# Antibody Fv designs against an Allisonella GerMN domain-containing protein

Target sequence: MMDSTLIYYLPSDDGQHLRRYEMKTAARDNTPVEALREMIRADKRLDSPLLPDGLSVNYVVVEHGTAFADFSSELSQLDTSPSVQELFIHMTTQTLTEFADIHSVVIQINGQPKMNRSPGLPK

Starting Fv: VH: EVQLVESGGGLVQPGGSLKLSCAASGFTFSEYPMNWVRQAPGKGLEWVARILTKEFKYDTYYADSVKDRFTISRDDSKNTAYLQMNNLKTEDTAVYYCARRDIDSPANTYYWGQGTLVTVSS VL: QTVVTQEPSLTVSPGGTVTLTCGSSTGAVTTLNYVNWVQQKPGQAPRGLIGSNNKRVSGTPARFSGSLLGGKAALTLSGVQPEDEAEYYCLLRAIGSIVFGGGTKLTVL

Co-folded model of the target and the binder:
Amino acid sequence: MMDSTLIYYLPSDDGQHLRRYEMKTAARDNTPVEALREMIRADKRLDSPLLPDGLSVNYVVVEHGTAFADFSSELSQLDTSPSVQELFIHMTTQTLTEFADIHSVVIQINGQPKMNRSPGLPK
Amino acid sequence: EVQLVESGGGLVQPGGSLKLSCAASGFTFSEYPMNWVRQAPGKGLEWVARILTKEFKYDTYYADSVKDRFTISRDDSKNTAYLQMNNLKTEDTAVYYCARRDIDSPANTYYWGQGTLVTVSS
Amino acid sequence: QTVVTQEPSLTVSPGGTVTLTCGSSTGAVTTLNYVNWVQQKPGQAPRGLIGSNNKRVSGTPARFSGSLLGGKAALTLSGVQPEDEAEYYCLLRAIGSIVFGGGTKLTVL
């Protein structure tokens, strides 16, 4: 039985496009949460990382085609850099929508909506 | 323990070509991006090029000043990075360093080689 | 394109305190710039002192400290020693690249 391919996105060298990367993984580990975790780990392996030090993914919950992606508090560091924030939204969205059952994404910090209102969650 | 040794520098005429090498030891070379940084005589440091690992399809990045003239490459089996320099100009005269980021430490600084001098002069 | 600006030169007496700054043409310097400070003495390769904004490299004397101050990166030397006479470069992450400042020549008199 062949391994699965985990797909994630990182910005191009000029920050105007996303580049698609692949990683072999066990089929059981090709999940939305693990795709985001690898995206963050891979960013740290870039010579010029984009994302805050210590950033982690707590969980991803998918309901009715919407992924609720929950991150650690380090994500708040993006508040001071709108261009990095926009790239993060695009990377996260593109990575998660590689999964057939995910069509939209809500980004949270420790259970609280961060960048968009969460469709289908109490406000 | 990490060592980076540059070689291949020398005197070359404008319009000429030169290929630099950076021999690496003391770490798993294939797991780290590699950079070239140069320093013109009496001037500051200038980043030149970067090459990523196999994981990132060996993607490359270049400073605008060298784009389309310089090509960075690597041979993981020889633990060596290269900088092919074509159509050299007098402003390319510099000491060329290779550098590797220390991604495993909290400081995340660079390890530097000792440099190799390139002189472009008629 | 990003320009990183440092004081061209500074002078300090032995035992004194000096602060070197590093500013960016694109805006305030933040933790996302992953500021590095490197030292270079004449005829030598650059040597990393501080990275990730404020983390000392192993072996960097405690008199060197990094911070973010007033929208700039700062390197503060407290209790300066004669051997600290050198050129100091900051470098900042930019998207897809690394940008060095022009360097500060520190003279210890």

The site centers on the target loop from Leu46 to Asp53, flanked by the Asp13 loop, a strand carrying Arg19 and Tyr21, and helical residues including Arg45, Val84 and Leu87. Initially, the heavy chain surrounds target Asp47, while the light chain covers the nonpolar surface around target Leu50 and Pro52.

Binder residues are labelled heavy or light and numbered sequentially along each chain. All structures and binding effects here are computed, not measured.

## Design 1: heavy Pro33→Ala and heavy Ile103→Arg

Alanine at heavy 33 with arginine at heavy 103 is predicted to boost binding. Alanine keeps proline's contact with target Asp47. Arginine, like isoleucine, only grazes target Lys44, though it also reaches Arg45. Hydrogen bonds are both gained and lost elsewhere, so the contacts offer no clear explanation. Both changes carry forward.

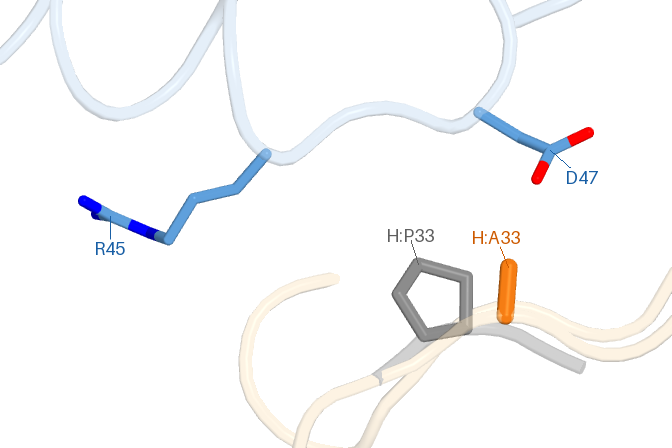
Heavy Pro33→Ala near target Arg45 and Asp47, with the old side chain gray, the new one orange and target residues blue. Throughout, dashed lines are the polar contacts of just the one model drawn; only those that persist from model to model count as bonds in the text.

## Design 2: heavy Arg101→Phe and heavy Arg103→Lys

With phenylalanine and lysine replacing these arginines, the modelled interaction gets weaker. Heavy Phe101 touches target Leu46 and Asp47 but loses Pro49, and its ring cannot reproduce arginine's hydrogen bond to the Asp47 backbone. That may outweigh heavy Lys103's closer contact with target Arg45. Neither change is kept.

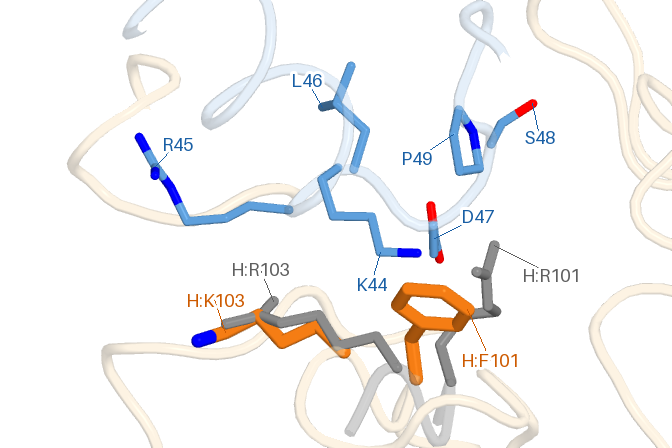
Heavy Arg101→Phe and Arg103→Lys beside target Lys44 through Pro49.

## Design 3: heavy Ala33→Tyr and light Thr31→Leu

This tyrosine and leucine pair is expected to hurt considerably. Heavy Tyr33 adds contact with target Leu46, but its bulk may crowd the space around Asp47. Light Leu31 still meets target Gln77, without the hydrogen bond that threonine supplies. Either change could be responsible, and design 1 remains the best design so far.

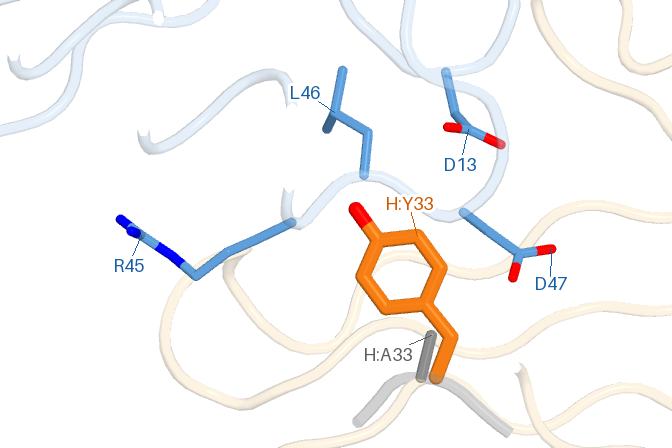
Heavy Ala33→Tyr with target Asp13, Arg45, Leu46 and Asp47.

## Design 4: heavy Tyr110→Ala and light Tyr34→Leu

Exchanging these tyrosines for alanine and leucine is far inferior by the score. Heavy position 110 loses its hydrogen bond to target Asp47. Light Leu34 rests against target Ser48 and Pro49 but cannot make tyrosine's bonds to the Leu51 and Asp53 backbone. Nonpolar contact seems a poor substitute for these bonds, and both changes are dropped.

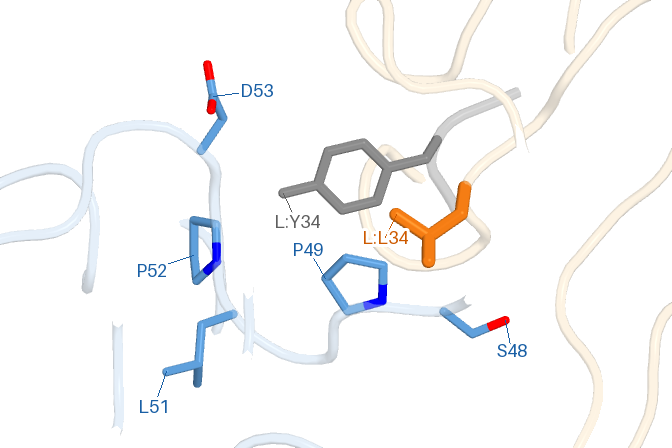
Light Tyr34→Leu along target Ser48, Pro49 and Leu51 through Asp53.

## Design 5: heavy Arg103→Tyr and light Arg93→Asn

Tyrosine and asparagine here are predicted to diminish binding. Heavy Tyr103 lies against target Arg45, while light Asn93 retains target Ser48 and adds a hydrogen bond to the Pro49 backbone. Elsewhere, heavy Ala33 and Glu55 lose packing against target Asp47 and Arg45, respectively. These mixed shifts leave the cause unclear. Design 1 stands.

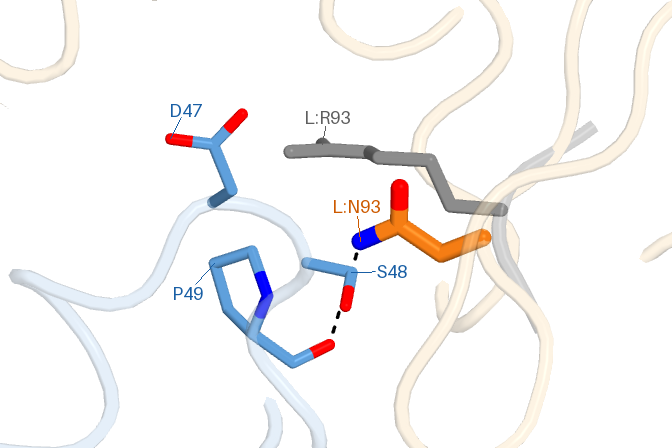
Light Arg93→Asn near target Asp47, Ser48 and Pro49.

## Design 6: heavy Arg50→Tyr and light Ile95→His

The modelled interaction weakens with tyrosine at heavy 50 and histidine at light 95. Arginine's salt bridges to target Asp13 and Asp47 give way to a hydrogen bond and contact with Asp13 alone. Histidine only brushes target Ser83, abandoning isoleucine's hold on Leu50, Val84 and Leu87. Lost charge pairing and lost hydrophobic contact could both contribute. Neither change stays.

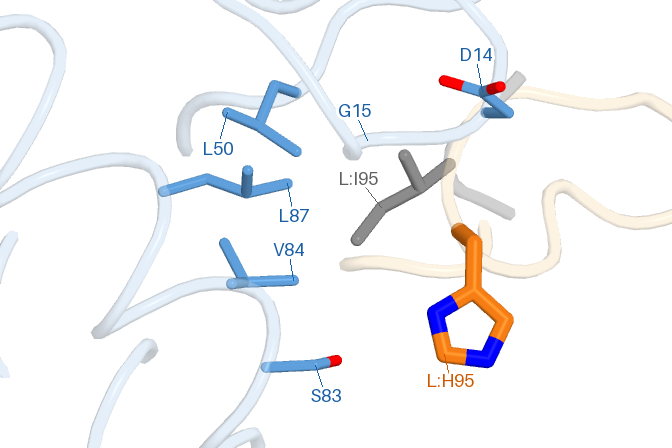
Light Ile95→His facing target Leu50, Ser83, Val84 and Leu87.

## Design 7: heavy Arg103→Ile and heavy Asp104→Glu

Restoring isoleucine and lengthening the adjacent acid is predicted to diminish binding sharply. Heavy position 103 loses its faint contacts with target Lys44 and Arg45, and neither acid at heavy 104 consistently touches the target. Such small differences do not explain the size of the drop. Design 1 is retained.

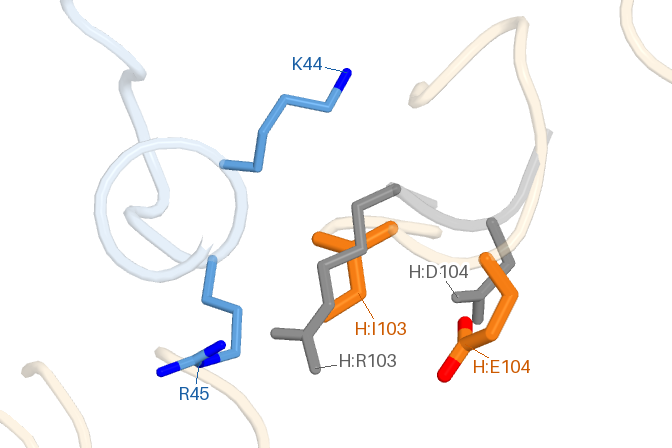
Heavy Arg103→Ile and Asp104→Glu with target Lys44 and Arg45.

## Design 8: heavy Leu52→Tyr and light Ser97→Gly

With tyrosine at heavy 52 and glycine at light 97, the modelled interaction gets stronger. Where leucine makes no lasting contact, tyrosine fits against target Asp13, Leu46 and Asp47, hydrogen bonding to Asp13 and the Asp47 backbone. Glycine, like serine, merely skims target Asp13 and Ser48. Bridging two target loops plausibly helps, although the changes are not tested separately. Both carry forward.

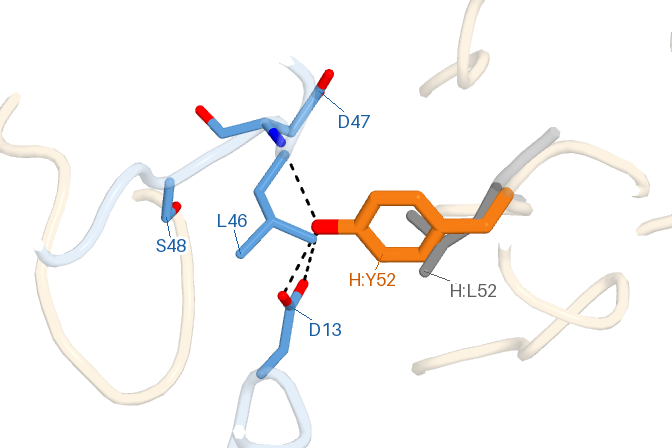
Heavy Leu52→Tyr among target Asp13, Leu46, Asp47 and Ser48.

## Design 9: heavy Arg50→Tyr and heavy Phe56→Arg

This tyrosine and arginine combination is far inferior to design 8 by the score. Heavy Tyr50 again forfeits the salt bridges. Heavy Arg56 gains a hydrogen bond to target Tyr8 but gives up phenylalanine's packing against Ala42, Arg45 and Leu46. Its positive charge also sits near target Arg45, probably an added cost. Both changes are dropped.

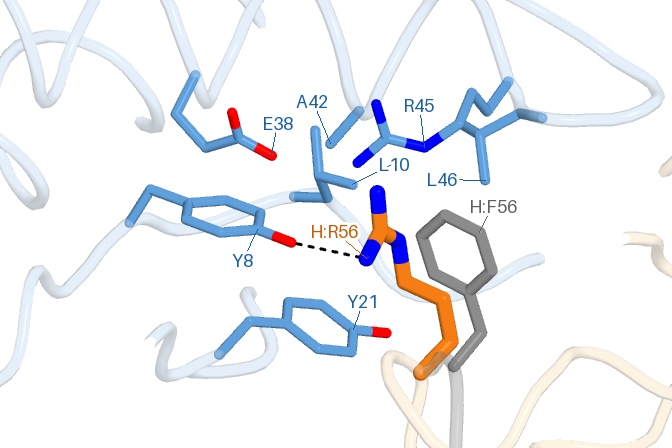
Heavy Phe56→Arg near target Tyr8, Tyr21, Ala42, Arg45 and Leu46.

## Design 10: heavy Tyr52→Arg and heavy Arg103→Ile

Arginine at heavy 52 with isoleucine at heavy 103 is expected to hurt substantially. The new arginine forms salt bridges with target Asp13 and Asp47 but loses tyrosine's Leu46 contact and Asp47 backbone bond. Isoleucine loosens the contact with target Arg45. Extra charge pairing apparently cannot compensate, and design 8 stands.

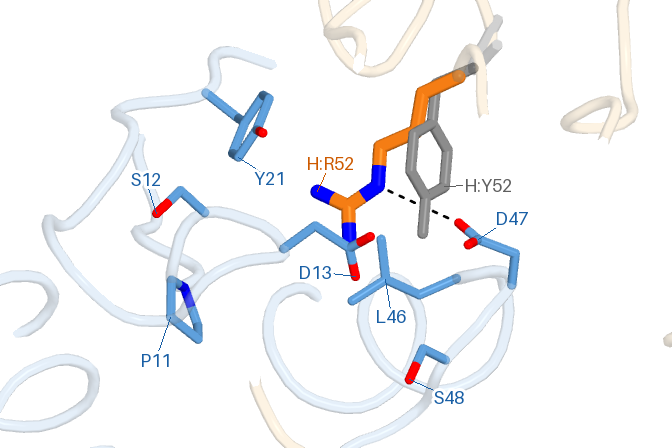
Heavy Tyr52→Arg with target Asp13, Leu46, Asp47 and their neighbors.

## Design 11: light Ile95→Trp and light Gly96→Lys

Tryptophan and lysine here leave predicted binding about unchanged. Light Trp95 preserves contact with target Leu50 and Leu87 and extends to Asp14 and Gly15. Light Lys96 loses glycine's backbone-to-backbone hydrogen bond with target Asp13. Gain and loss may cancel, and design 8 remains the best design so far.

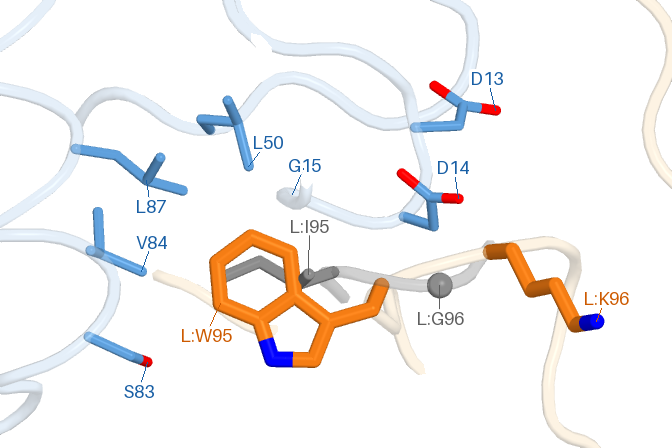
Light Ile95→Trp and Gly96→Lys near target Asp13 through Gly15, Leu50 and Leu87.

## Design 12: heavy Tyr52→His and light Leu32→Arg

The modelled interaction gets much weaker with this histidine and arginine. Heavy His52 still touches target Leu46 and Asp47 but lacks tyrosine's hydrogen bonds and its reach to Asp13. Light Arg32 trades leucine's contacts with target Leu78 and Val84 for a hydrogen bond to Ser81, perhaps a poor exchange on a hydrophobic surface. Neither change is kept.

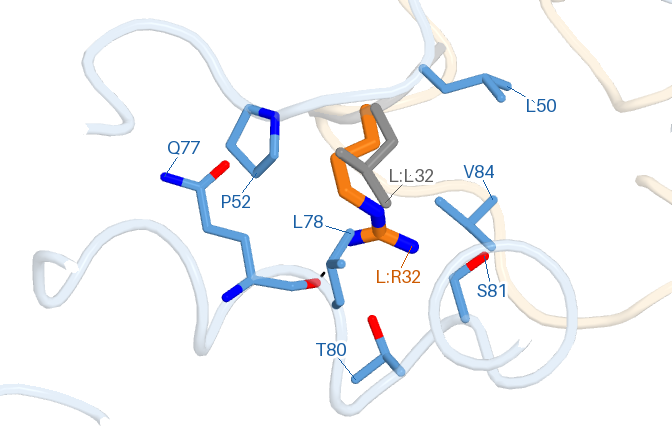
Light Leu32→Arg beside target Pro52, Leu78, Ser81 and Val84.

## Design 13: heavy Thr53→Ser and light Lys55→Tyr

Serine at heavy 53 with tyrosine at light 55 is superior by the score. Neither position consistently touches the target, before or after. Light Ile95 regains contact with target Ser83, hinting at an indirect effect, but the contacts do not establish a cause. Both changes carry forward.

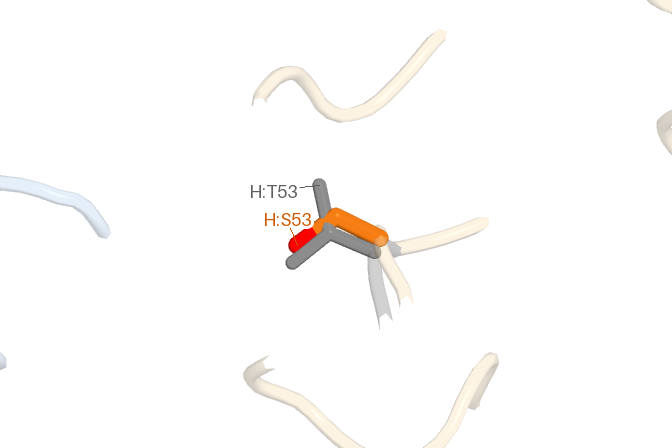
Heavy Thr53→Ser, with no target residue near enough to draw.

## Design 14: heavy Tyr52→Leu and heavy Arg101→Leu

Leucine at both positions is predicted to diminish binding relative to design 13. Heavy Leu52 loses all of tyrosine's contacts. Heavy Leu101 still meets target Asp47 but surrenders arginine's Pro49 contact and its bonds to the Lys44 and Leu46 backbone. The missing polar groups probably matter, and both changes are dropped.

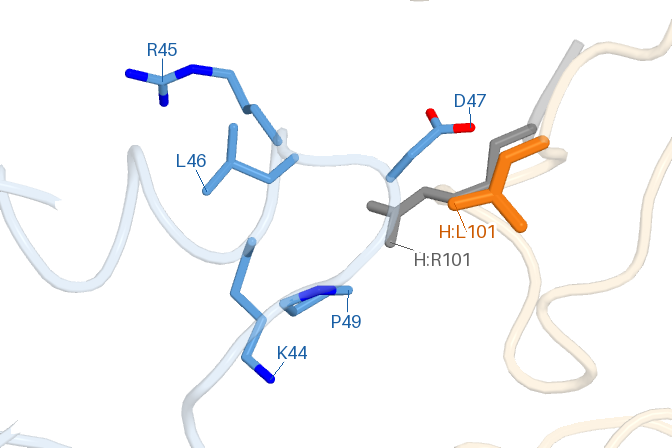
Heavy Arg101→Leu with target Lys44 through Asp47 and Pro49.

## Design 15: light Ile95→Leu and light Gly96→Arg

With leucine and arginine here, the modelled interaction stays about level. Light Leu95 only grazes the patch that isoleucine covers. Light Arg96 loses glycine's backbone bond to target Asp13 but gains a salt bridge to Asp43 and hydrogen bonds to Ser48 and the Pro11 backbone. These effects may offset each other. Neither change is adopted.

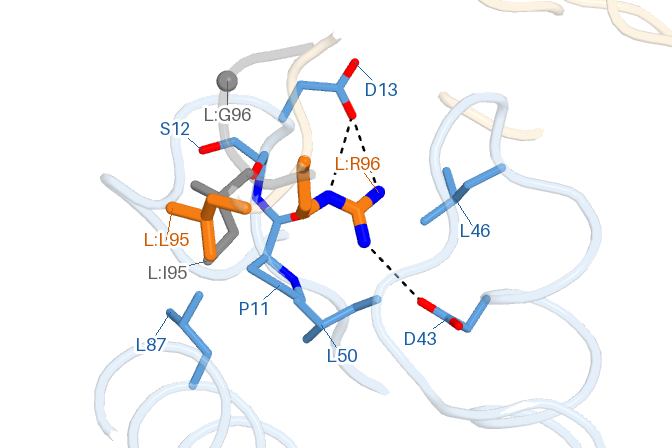
Light Ile95→Leu and Gly96→Arg near target Pro11, Asp13, Asp43, Leu50 and Leu87.

## The final design

Design 13 is the best overall, far superior to the start by the score and with a confidently predicted interface. It carries heavy Pro33→Ala, Leu52→Tyr, Thr53→Ser and Ile103→Arg, plus light Lys55→Tyr and Ser97→Gly.

Final Fv: VH: EVQLVESGGGLVQPGGSLKLSCAASGFTFSEYAMNWVRQAPGKGLEWVARIYSKEFKYDTYYADSVKDRFTISRDDSKNTAYLQMNNLKTEDTAVYYCARRDRDSPANTYYWGQGTLVTVSS VL: QTVVTQEPSLTVSPGGTVTLTCGSSTGAVTTLNYVNWVQQKPGQAPRGLIGSNNYRVSGTPARFSGSLLGGKAALTLSGVQPEDEAEYYCLLRAIGGIVFGGGTKLTVL

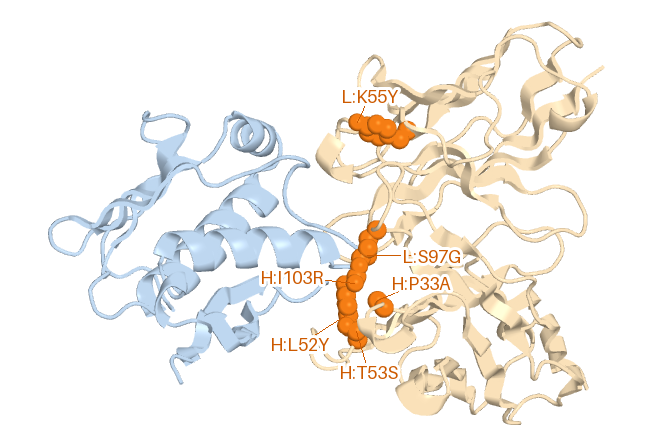
The final complex, with the target pale blue, the binder pale orange and side chains that differ from the start as orange spheres.

## What this target wants

Because all changes come in pairs, individual preferences are inferences. Around target Asp13 and Asp47, the predictions favor a positive charge at heavy 50, tyrosine bridging both loops at heavy 52, and a small residue at heavy 33. They also favor side chains that hydrogen bond to the target backbone between Lys44 and Asp53, as heavy Arg101 and light Tyr34 do. Arginine appears preferred at heavy 103 despite its modest contacts.

Hydrophobic side chains suit the flanks: heavy Phe56 against target Tyr21 and Leu46, light Leu32 against target Pro52 and Leu78, and light Ile95 against target Leu50 and Leu87. Tryptophan or leucine at light 95 is tolerated alongside a basic residue at light 96.

The predictions disfavor designs that remove the heavy Arg50 salt bridges, replace hydrogen-bonding side chains with nonpolar ones, add bulk at heavy 33, or put positive charge at heavy 56 or light 32.